A proline in a loop, flanked by acidic residues and close to a pair of lysines, marked the binding site on the target, a polymerase beta nucleotidyltransferase domain-containing protein from Clostridia.

Target sequence: MLLNNQDGKGKGIHIDEKILNELRRIFEKYAVQKVLLFGSRARGDFKKTSDVDLAIFSENITDREFSLIVDEIDEIDTPLSFDVVHFEKLKKDSLKEKILKDGVLIYERKDN

Starting design, a 78-residue minibinder: DAYYRLYKYYKSLYALERYYQRQKAAGLLTPEVREAVEEKLQYLKKKIDAAARAGGRDPELLEEIEELAEEIQDLLVQ

Predicted complex (target, then binder):
């Protein structure tokens, strides 16, 4: 029996291109360093109704700015819900490890 | 924990409801689809409420919630 994402499409960016473009447009407006897609849509074992799990990496955004990002994401024209975490603020090491293991880069700011 | 899982189900319901209202306002739905989606959204909320009363420990209800959410999405996204 195959226990990994063999029933799915493998590790990758498993979200519609329209949604991905909207996400990147939002991230570009804020001091976001990078964003990883994680969870089932990154692993490839997602269902049609699966959440879109996002980890935002930024040392410089305020809690207010993070809330604004989440609000904008939740307004994207899609039936899907989003689960958005601020990576540097996470307290659980196990979740951090899963994000780093499963995560697929969907946005990276190119500033030096 | 069971509270967090139930919270996520309600969040999914809200996302479906918000998407439905936008599609309806844009005139993108036939009357038949609108009627079906409204009925299924009511059922979805009732099932999530029932799952909350069961403390998230009724796997049949959780499966029904997932299936109903998929049915609603299929009607709306085509």
């Amino acid at each position: 029996m195959l226990l990994n994402n063999q029933d799915g499409k493998g590790k990758g960016i498993h979200i519609d291109e329209k949604i991905l473009n909207e996400l990147r447009r939002i991230f570009e407006k804020y001091a976001v360093q990078k964003v990883l897609l994680f969870g089932s849509r990154a692993r490839g074992d997602f269902k049609k109704t699966s959440d879109v799990d996002l980890a935002i990496f930024s040392e410089n955004i305020t809690d207010r700015e993070f809330s604004l990002i989440v609000d904008e994401i939740d307004e994207i024209d899609t039936p899907l819900s989003f689960d958005v975490v601020h990576f540097e603020k996470l307290k659980k090491d196990s979740l951090k490890e899963k994000i780093l293991k499963d995560g697929v880069l969907i946005y990276e700011r190119k500033d030096n | 924990d069971a509270y967090y899982r139930l919270y996520k189900y309600y969040k999914s319901l809200y996302a479906l409801e918000r998407y439905y209202q936008r599609q309806k306002a844009a005139g993108l739905l036939t009357p038949e689809v609108r009627e079906a989606v409204e009925e299924k959204l009511q059922y979805l909320k009732k099932k999530i409420d029932a799952a909350a009363r069961a403390g998230g420990r009724d796997p049949e209800l959780l499966e029904e919630i997932e299936e109903l959410a998929e049915e609603i999405q299929d009607l709306l996204v085509q």

The proline, target P79, met binder Y19 from helix 1, Q73 from helix 3 and V77 from the following loop. Elsewhere on helix 1, K8 and R22 paired with target aspartates. All structures were computed rather than measured, as was every verdict on whether binding grew stronger, grew weaker or held steady. Each step mutated the parent sequence, the best design so far, and only an improvement replaced it.

## Step 1: S12D and R18V

Together, S12D and R18V in helix 1 were predicted to weaken binding greatly, and the variant could not be placed reliably on the target. Binder S12 had grazed target S81, while R18 had hydrogen-bonded to the backbone of target D74. Valine cannot make that side-chain bond, and both mutations made the binder more negative opposite an acidic surface, so either could have been responsible.

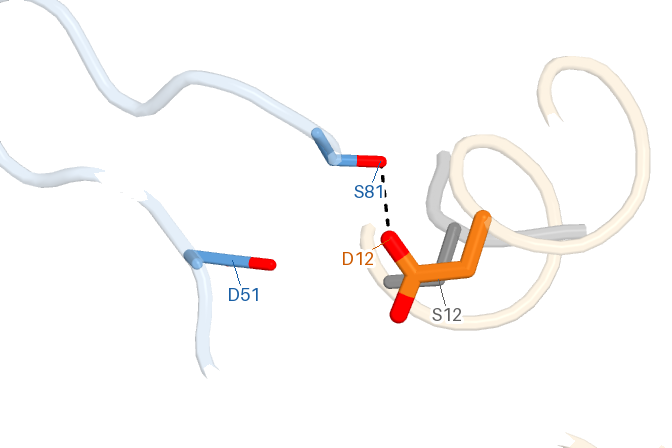
S12D is shown with the old side chain in gray, the new one in orange, and target D51 and S81 in blue. Only one of the repeated predictions is pictured each time, with dashes for its possible hydrogen bonds; only those that persist from model to model count as bonds in the text.

## Step 2: K8Y and K11F

The helix 1 mutations K8Y and K11F underperformed badly in silico, yielding no dependable model of the complex. Binder K8 had formed salt bridges with target D51 and D83, and K11 had hydrogen-bonded to the backbone of target F82. Bulky, uncharged rings probably could not substitute for these polar interactions.

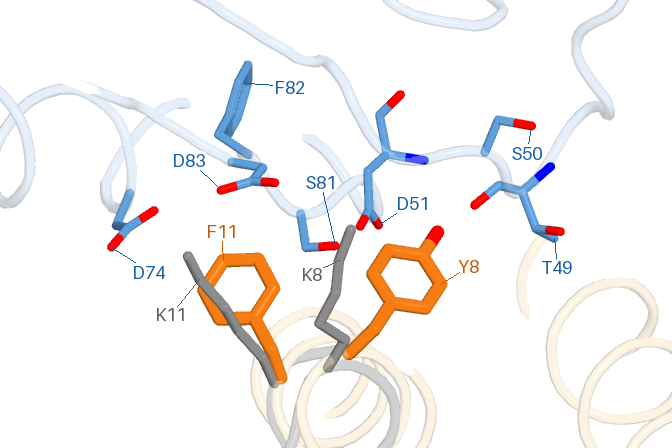
K8Y and K11F are overlaid on the parent's pose near target D51, S81, F82 and D83.

## Step 3: A15V and Y19M

Combining A15V with Y19M, again in helix 1, was expected to hurt severely, and no convincing binding mode emerged. Binder A15 had rested against target S81, and Y19 had lain across target D77, T78 and P79. Branched valine may have crowded a tight spot, or flexible methionine may have covered the loop less well than a flat ring.

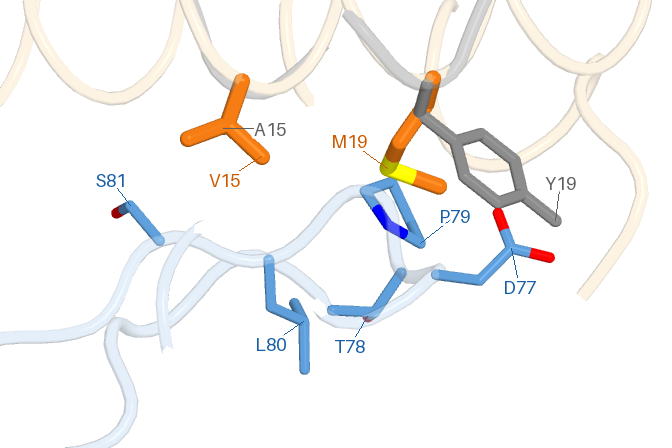
A15V and Y19M are superimposed on the parent's pose beside target D77 through S81.

## Step 4: Q73F

Q73F in helix 3 was predicted to strengthen binding. The glutamine had touched target P79 and hydrogen-bonded to the backbone of target K48. Phenylalanine gave up that bond but nestled among target K48, T49, P79 and L80, and binder E70 gained a salt bridge to K48. Nonpolar packing between these target loops seemed worth more than the hydrogen bond. Q73F entered the parent sequence.

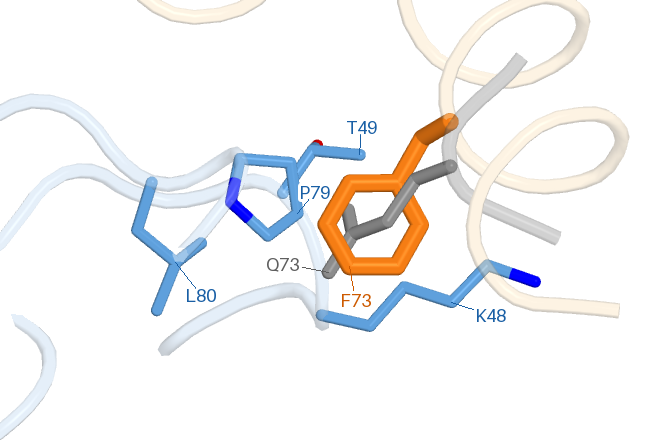
Q73F is shown with target K48, T49, P79 and L80.

## Step 5: A15L and R22K

With A15L and R22K in helix 1, the design underperformed in silico. Leucine reached target P79 as well as S81, but lysine only brushed target E75 and D77, losing arginine's salt bridge to D77 and its bond to the I76 backbone. Binder Y4 and K8 lost links to target D83 and D53, respectively, and binder K11 switched from target F82 to S81. These scattered changes suggested that the helix had shifted.

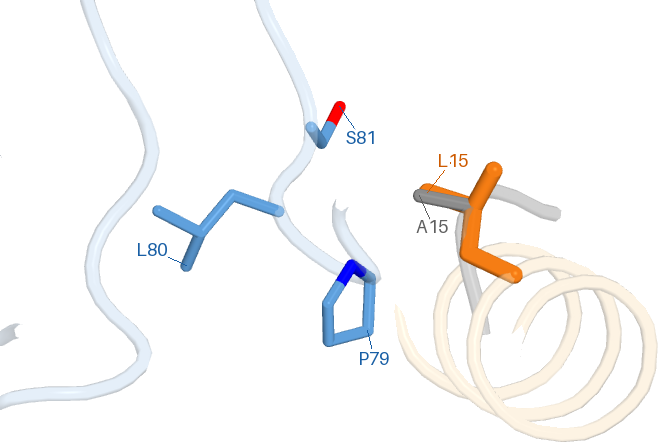
A15L appears beside target P79, L80 and S81.

## Step 6: S12T and Y19H

S12T and Y19H in helix 1 were expected to hurt. Threonine, like serine, made only marginal contact. Histidine still lay against target D77, T78 and P79 and even added a hydrogen bond to D77, so the contacts did not explain the decline.

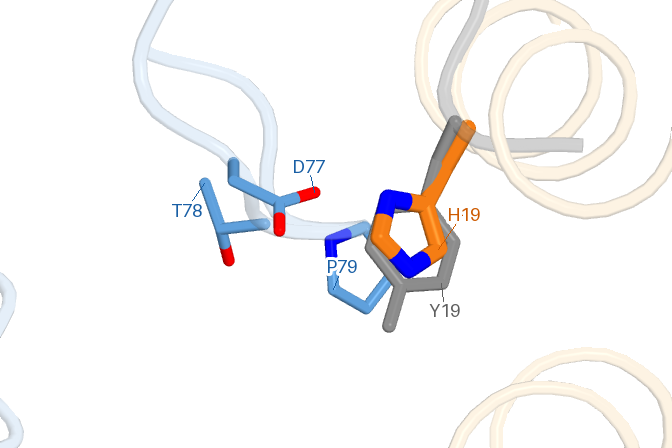
Y19H is drawn with target D77, T78 and P79.

## Step 7: Y4R and F73Q

Pairing Y4R in helix 1 with the reversion F73Q was predicted to weaken binding. Binder Y4 had hydrogen-bonded to target D83, whereas arginine found no lasting partner. Glutamine retained only target P79 from the ring's neighbors. Binder E70 lost target K48 and binder K8 lost target D53, although R22 gained a salt bridge to target E75. The result agreed with step 4, but the effect of Y4R could not be separated.

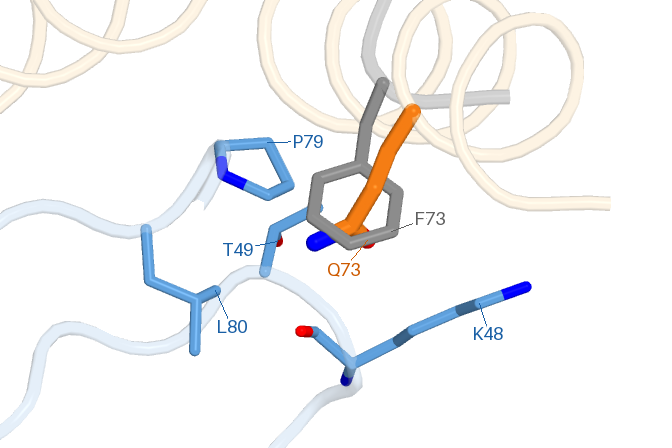
F73Q appears among target K48, T49, P79 and L80.

## Step 8: E66H

E66H in helix 3 left predicted binding essentially unchanged. The glutamate's salt bridge to target K47 disappeared, as did that between binder K8 and target D53, while binder R22 gained bonds to target E75. Either the K47 pairing contributed little or the changes offset one another. The parent sequence kept E66.

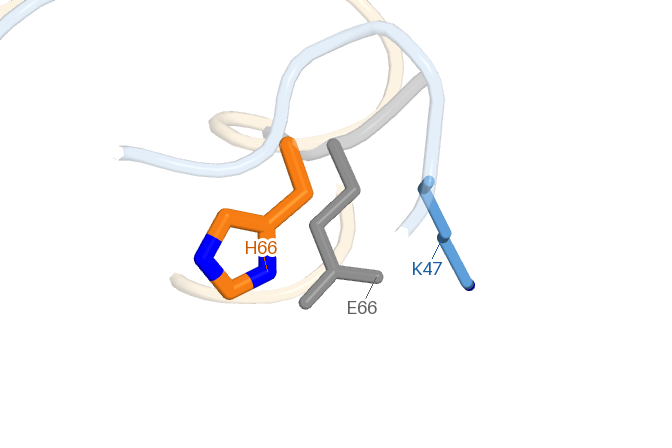
E66H is shown near target K47.

## Step 9: V77W

V77W, in the loop after helix 3, underperformed in silico. Tryptophan leaned on target P79 just as valine had, gaining no new partner, and binder K8 lost its salt bridge to target D83. The larger side chain may have nudged the binder enough to disturb that distant pairing.

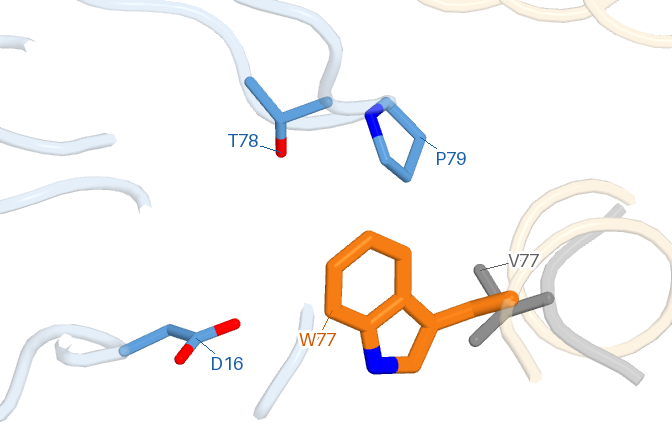
V77W is drawn with target D16, T78 and P79.

## Step 10: K8R and K11Q

K8R and K11Q in helix 1 were expected to help. Arginine kept the salt bridges to target D51 and D83 and added a hydrogen bond to S81, although the link to D53 was absent in this model. Glutamine surrendered the bond to the target F82 backbone and merely skimmed S81. Arginine's broad charged group, which can donate hydrogen bonds in several directions, plausibly suited the aspartate cluster, but neither mutation was tested alone. Both were carried forward.

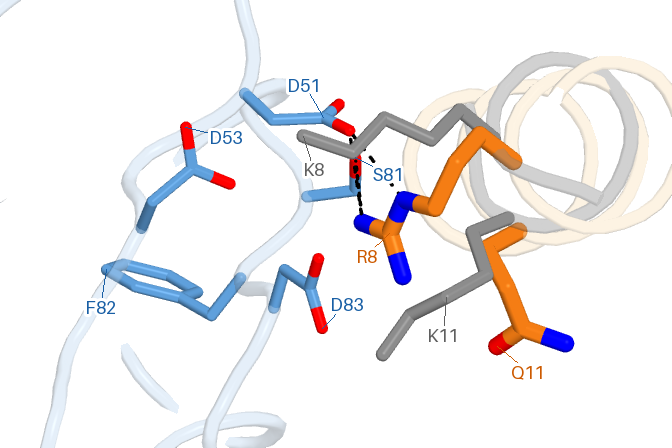
K8R and K11Q are shown with target D51, D53, S81, F82 and D83.

## Step 11: L16F and A69K

The variant bearing L16F in helix 1 and A69K in helix 3 outperformed the parent sequence in silico. Leucine had scarcely reached target P79, whereas phenylalanine settled against it. Lysine made glancing contact with target T49, where alanine had made none, and binder E70 lost its packing there. Aromatic rings pack well on proline, making L16F a plausible but unproven source of the gain. Both mutations joined the parent sequence.

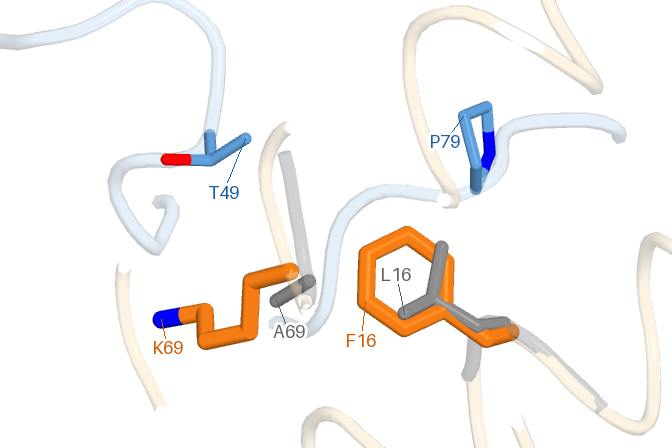
L16F and A69K appear with target T49 and P79.

## Step 12: Y19L and D74Y

Y19L in helix 1 and D74Y in binder helix 3 were predicted to weaken binding sharply, leaving the binder's placement uncertain. One mutation removed the ring covering target D77, T78 and P79, and the other removed the charge paired with target K48. Either loss, or both, could have unsettled the complex.

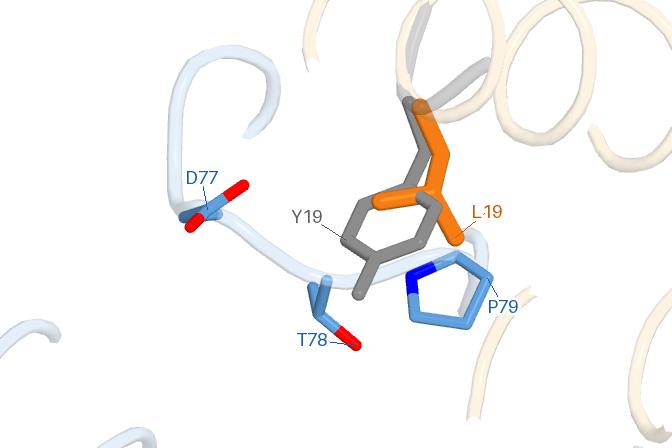
Y19L is laid onto the parent's pose beside target D77, T78 and P79.

## Step 13: R18N and Y19D

Introducing R18N and Y19D into helix 1 was expected to hurt. The shorter asparagine lost all of arginine's contacts with target D74. Aspartate still touched target T78 and P79 and bonded to the T78 backbone, but no longer packed against D77. New contacts from binder R22, E66 and L76 did not compensate. A more negative helix probably suited this acidic stretch poorly.

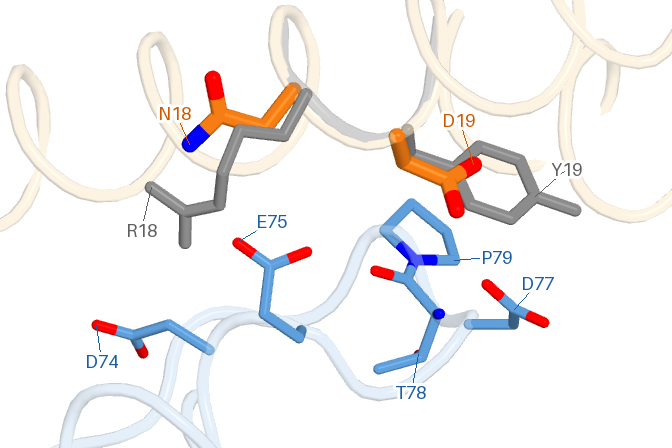
R18N and Y19D are drawn with target D74, E75, D77, T78 and P79.

## Step 14: R8A and E70I

R8A in helix 1 combined with E70I in helix 3 underperformed in silico. Alanine forfeited the salt bridges to target D51, D53 and D83, and isoleucine forfeited the one to target K48. Only faint contacts remained at either position, suggesting that charge pairing mattered in at least one of them.

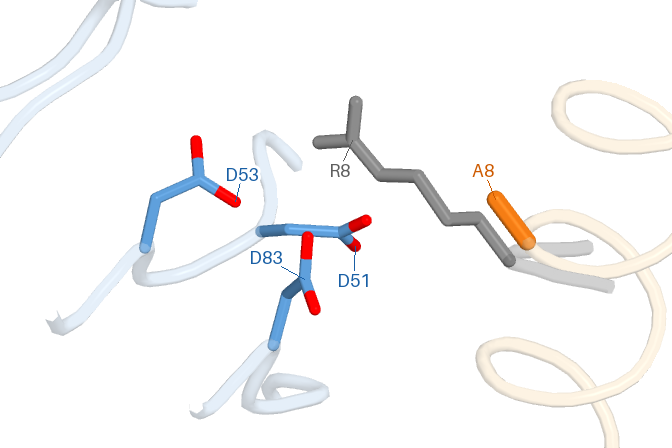
R8A is shown opposite target D51, D53 and D83.

## Step 15: E70K and F73A

In helix 3, E70K and F73A were predicted to weaken binding. Lysine replaced the partner of target K48 with a like charge and only grazed T49. Alanine lost target P79 and L80 and hardly reached K48 and T49. Repulsion and an emptied packing site were both reasonable explanations.

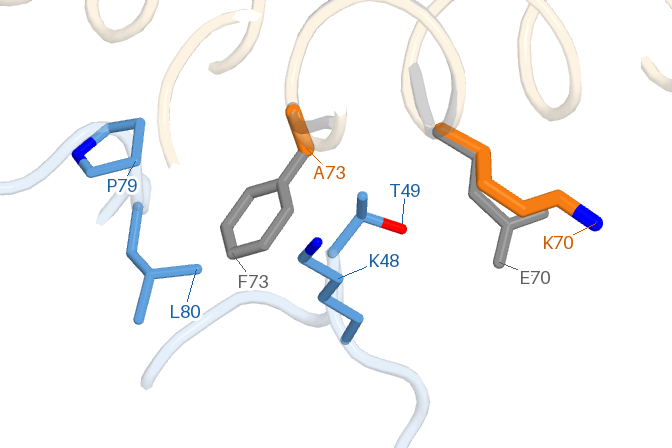
E70K and F73A appear with target K48, T49, P79 and L80.

## Step 16: A15L

On its own, A15L in helix 1 was expected to hurt greatly. Leucine again added target P79 to the S81 contact. However, binder R18 lost its salt bridge to target D74 and R22 its bond to the target I76 backbone, both now pairing with target E75. Binder E70 also lost packing against target K48. As in step 5, the extra bulk appeared to displace other contacts, although the penalty was larger in this background.

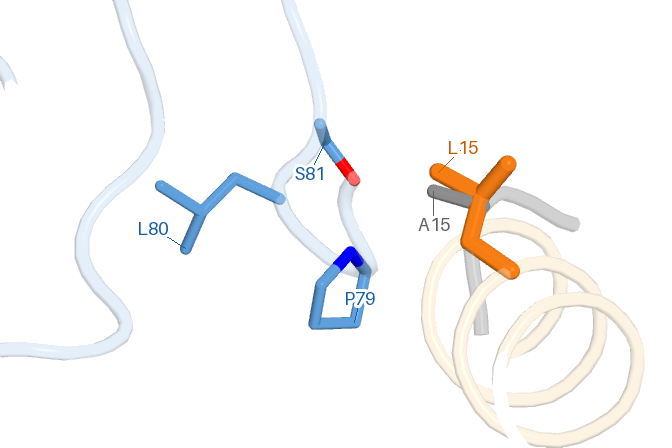
A15L is drawn next to target P79, L80 and S81.

## Step 17: R8Y and Q23N

The helix 1 pair R8Y and Q23N underperformed by a wide margin in silico. Tyrosine touched and hydrogen-bonded to target D83 but could not reproduce arginine's salt bridges. Binder Y4 lost its bond to D83, and binder E70 its salt bridge to target K48. Position 23 stayed at the fringe of target D77, so the bulky, neutral ring at position 8 was the likelier cause, consistent with step 2.

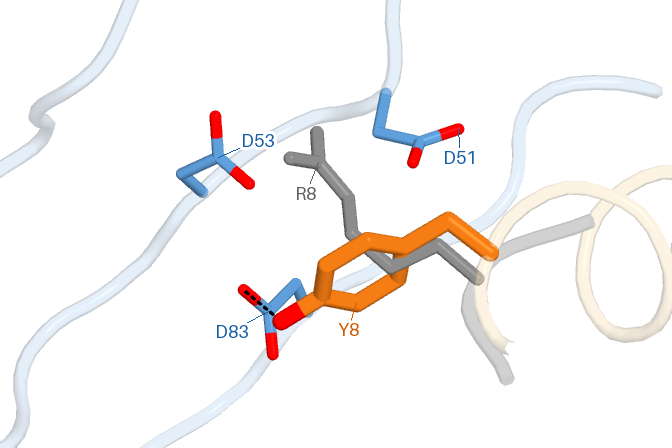
R8Y is shown with target D51, D53 and D83.

## The resulting design

The best design came from step 11. It carried K8R, K11Q, L16F, A69K and Q73F, far outperformed the starting design in silico, and had a confidently modelled interface.

Final sequence: DAYYRLYRYYQSLYAFERYYQRQKAAGLLTPEVREAVEEKLQYLKKKIDAAARAGGRDPELLEEIEELKEEIFDLLVQ

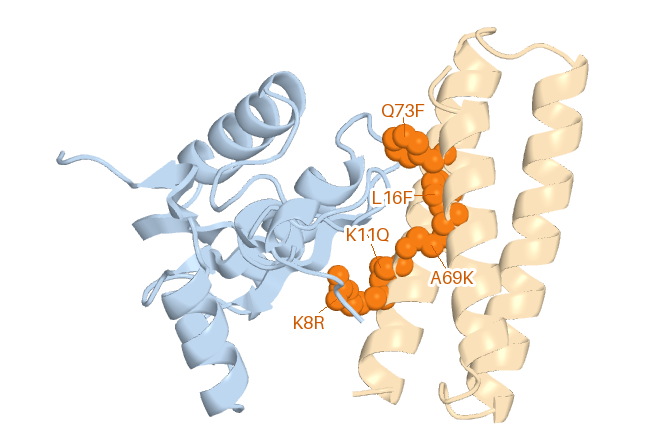
The whole complex is shown with the target in pale blue, the binder in pale orange, and side chains that differ from the start as orange spheres.

The predictions favored a binder that surrounded target P79 with aromatic side chains at positions 16, 19 and 73, backed by a compact valine at 77. The evidence was clearest for F73, which helped on its own. Every replacement of Y19 fared worse, but each came with another mutation.

Around this core, the models preferred complementary charges: binder R8 against target D51, D53 and D83, binder R18 and R22 along target D74 through D77, and binder E70 and D74 beside target K48. Binder Y4 and S12 added hydrogen bonds to the aspartate cluster, and position 15 did best as a small alanine against target S81.

The predictions argued against extra bulk at binder positions 15 and 77 and, from paired mutations, against neutral residues at 8, added acids on the binding face of helix 1, and removal of the acids facing target K48. They favored added packing around the proline where it left the surrounding salt bridges and backbone hydrogen bonds largely in place.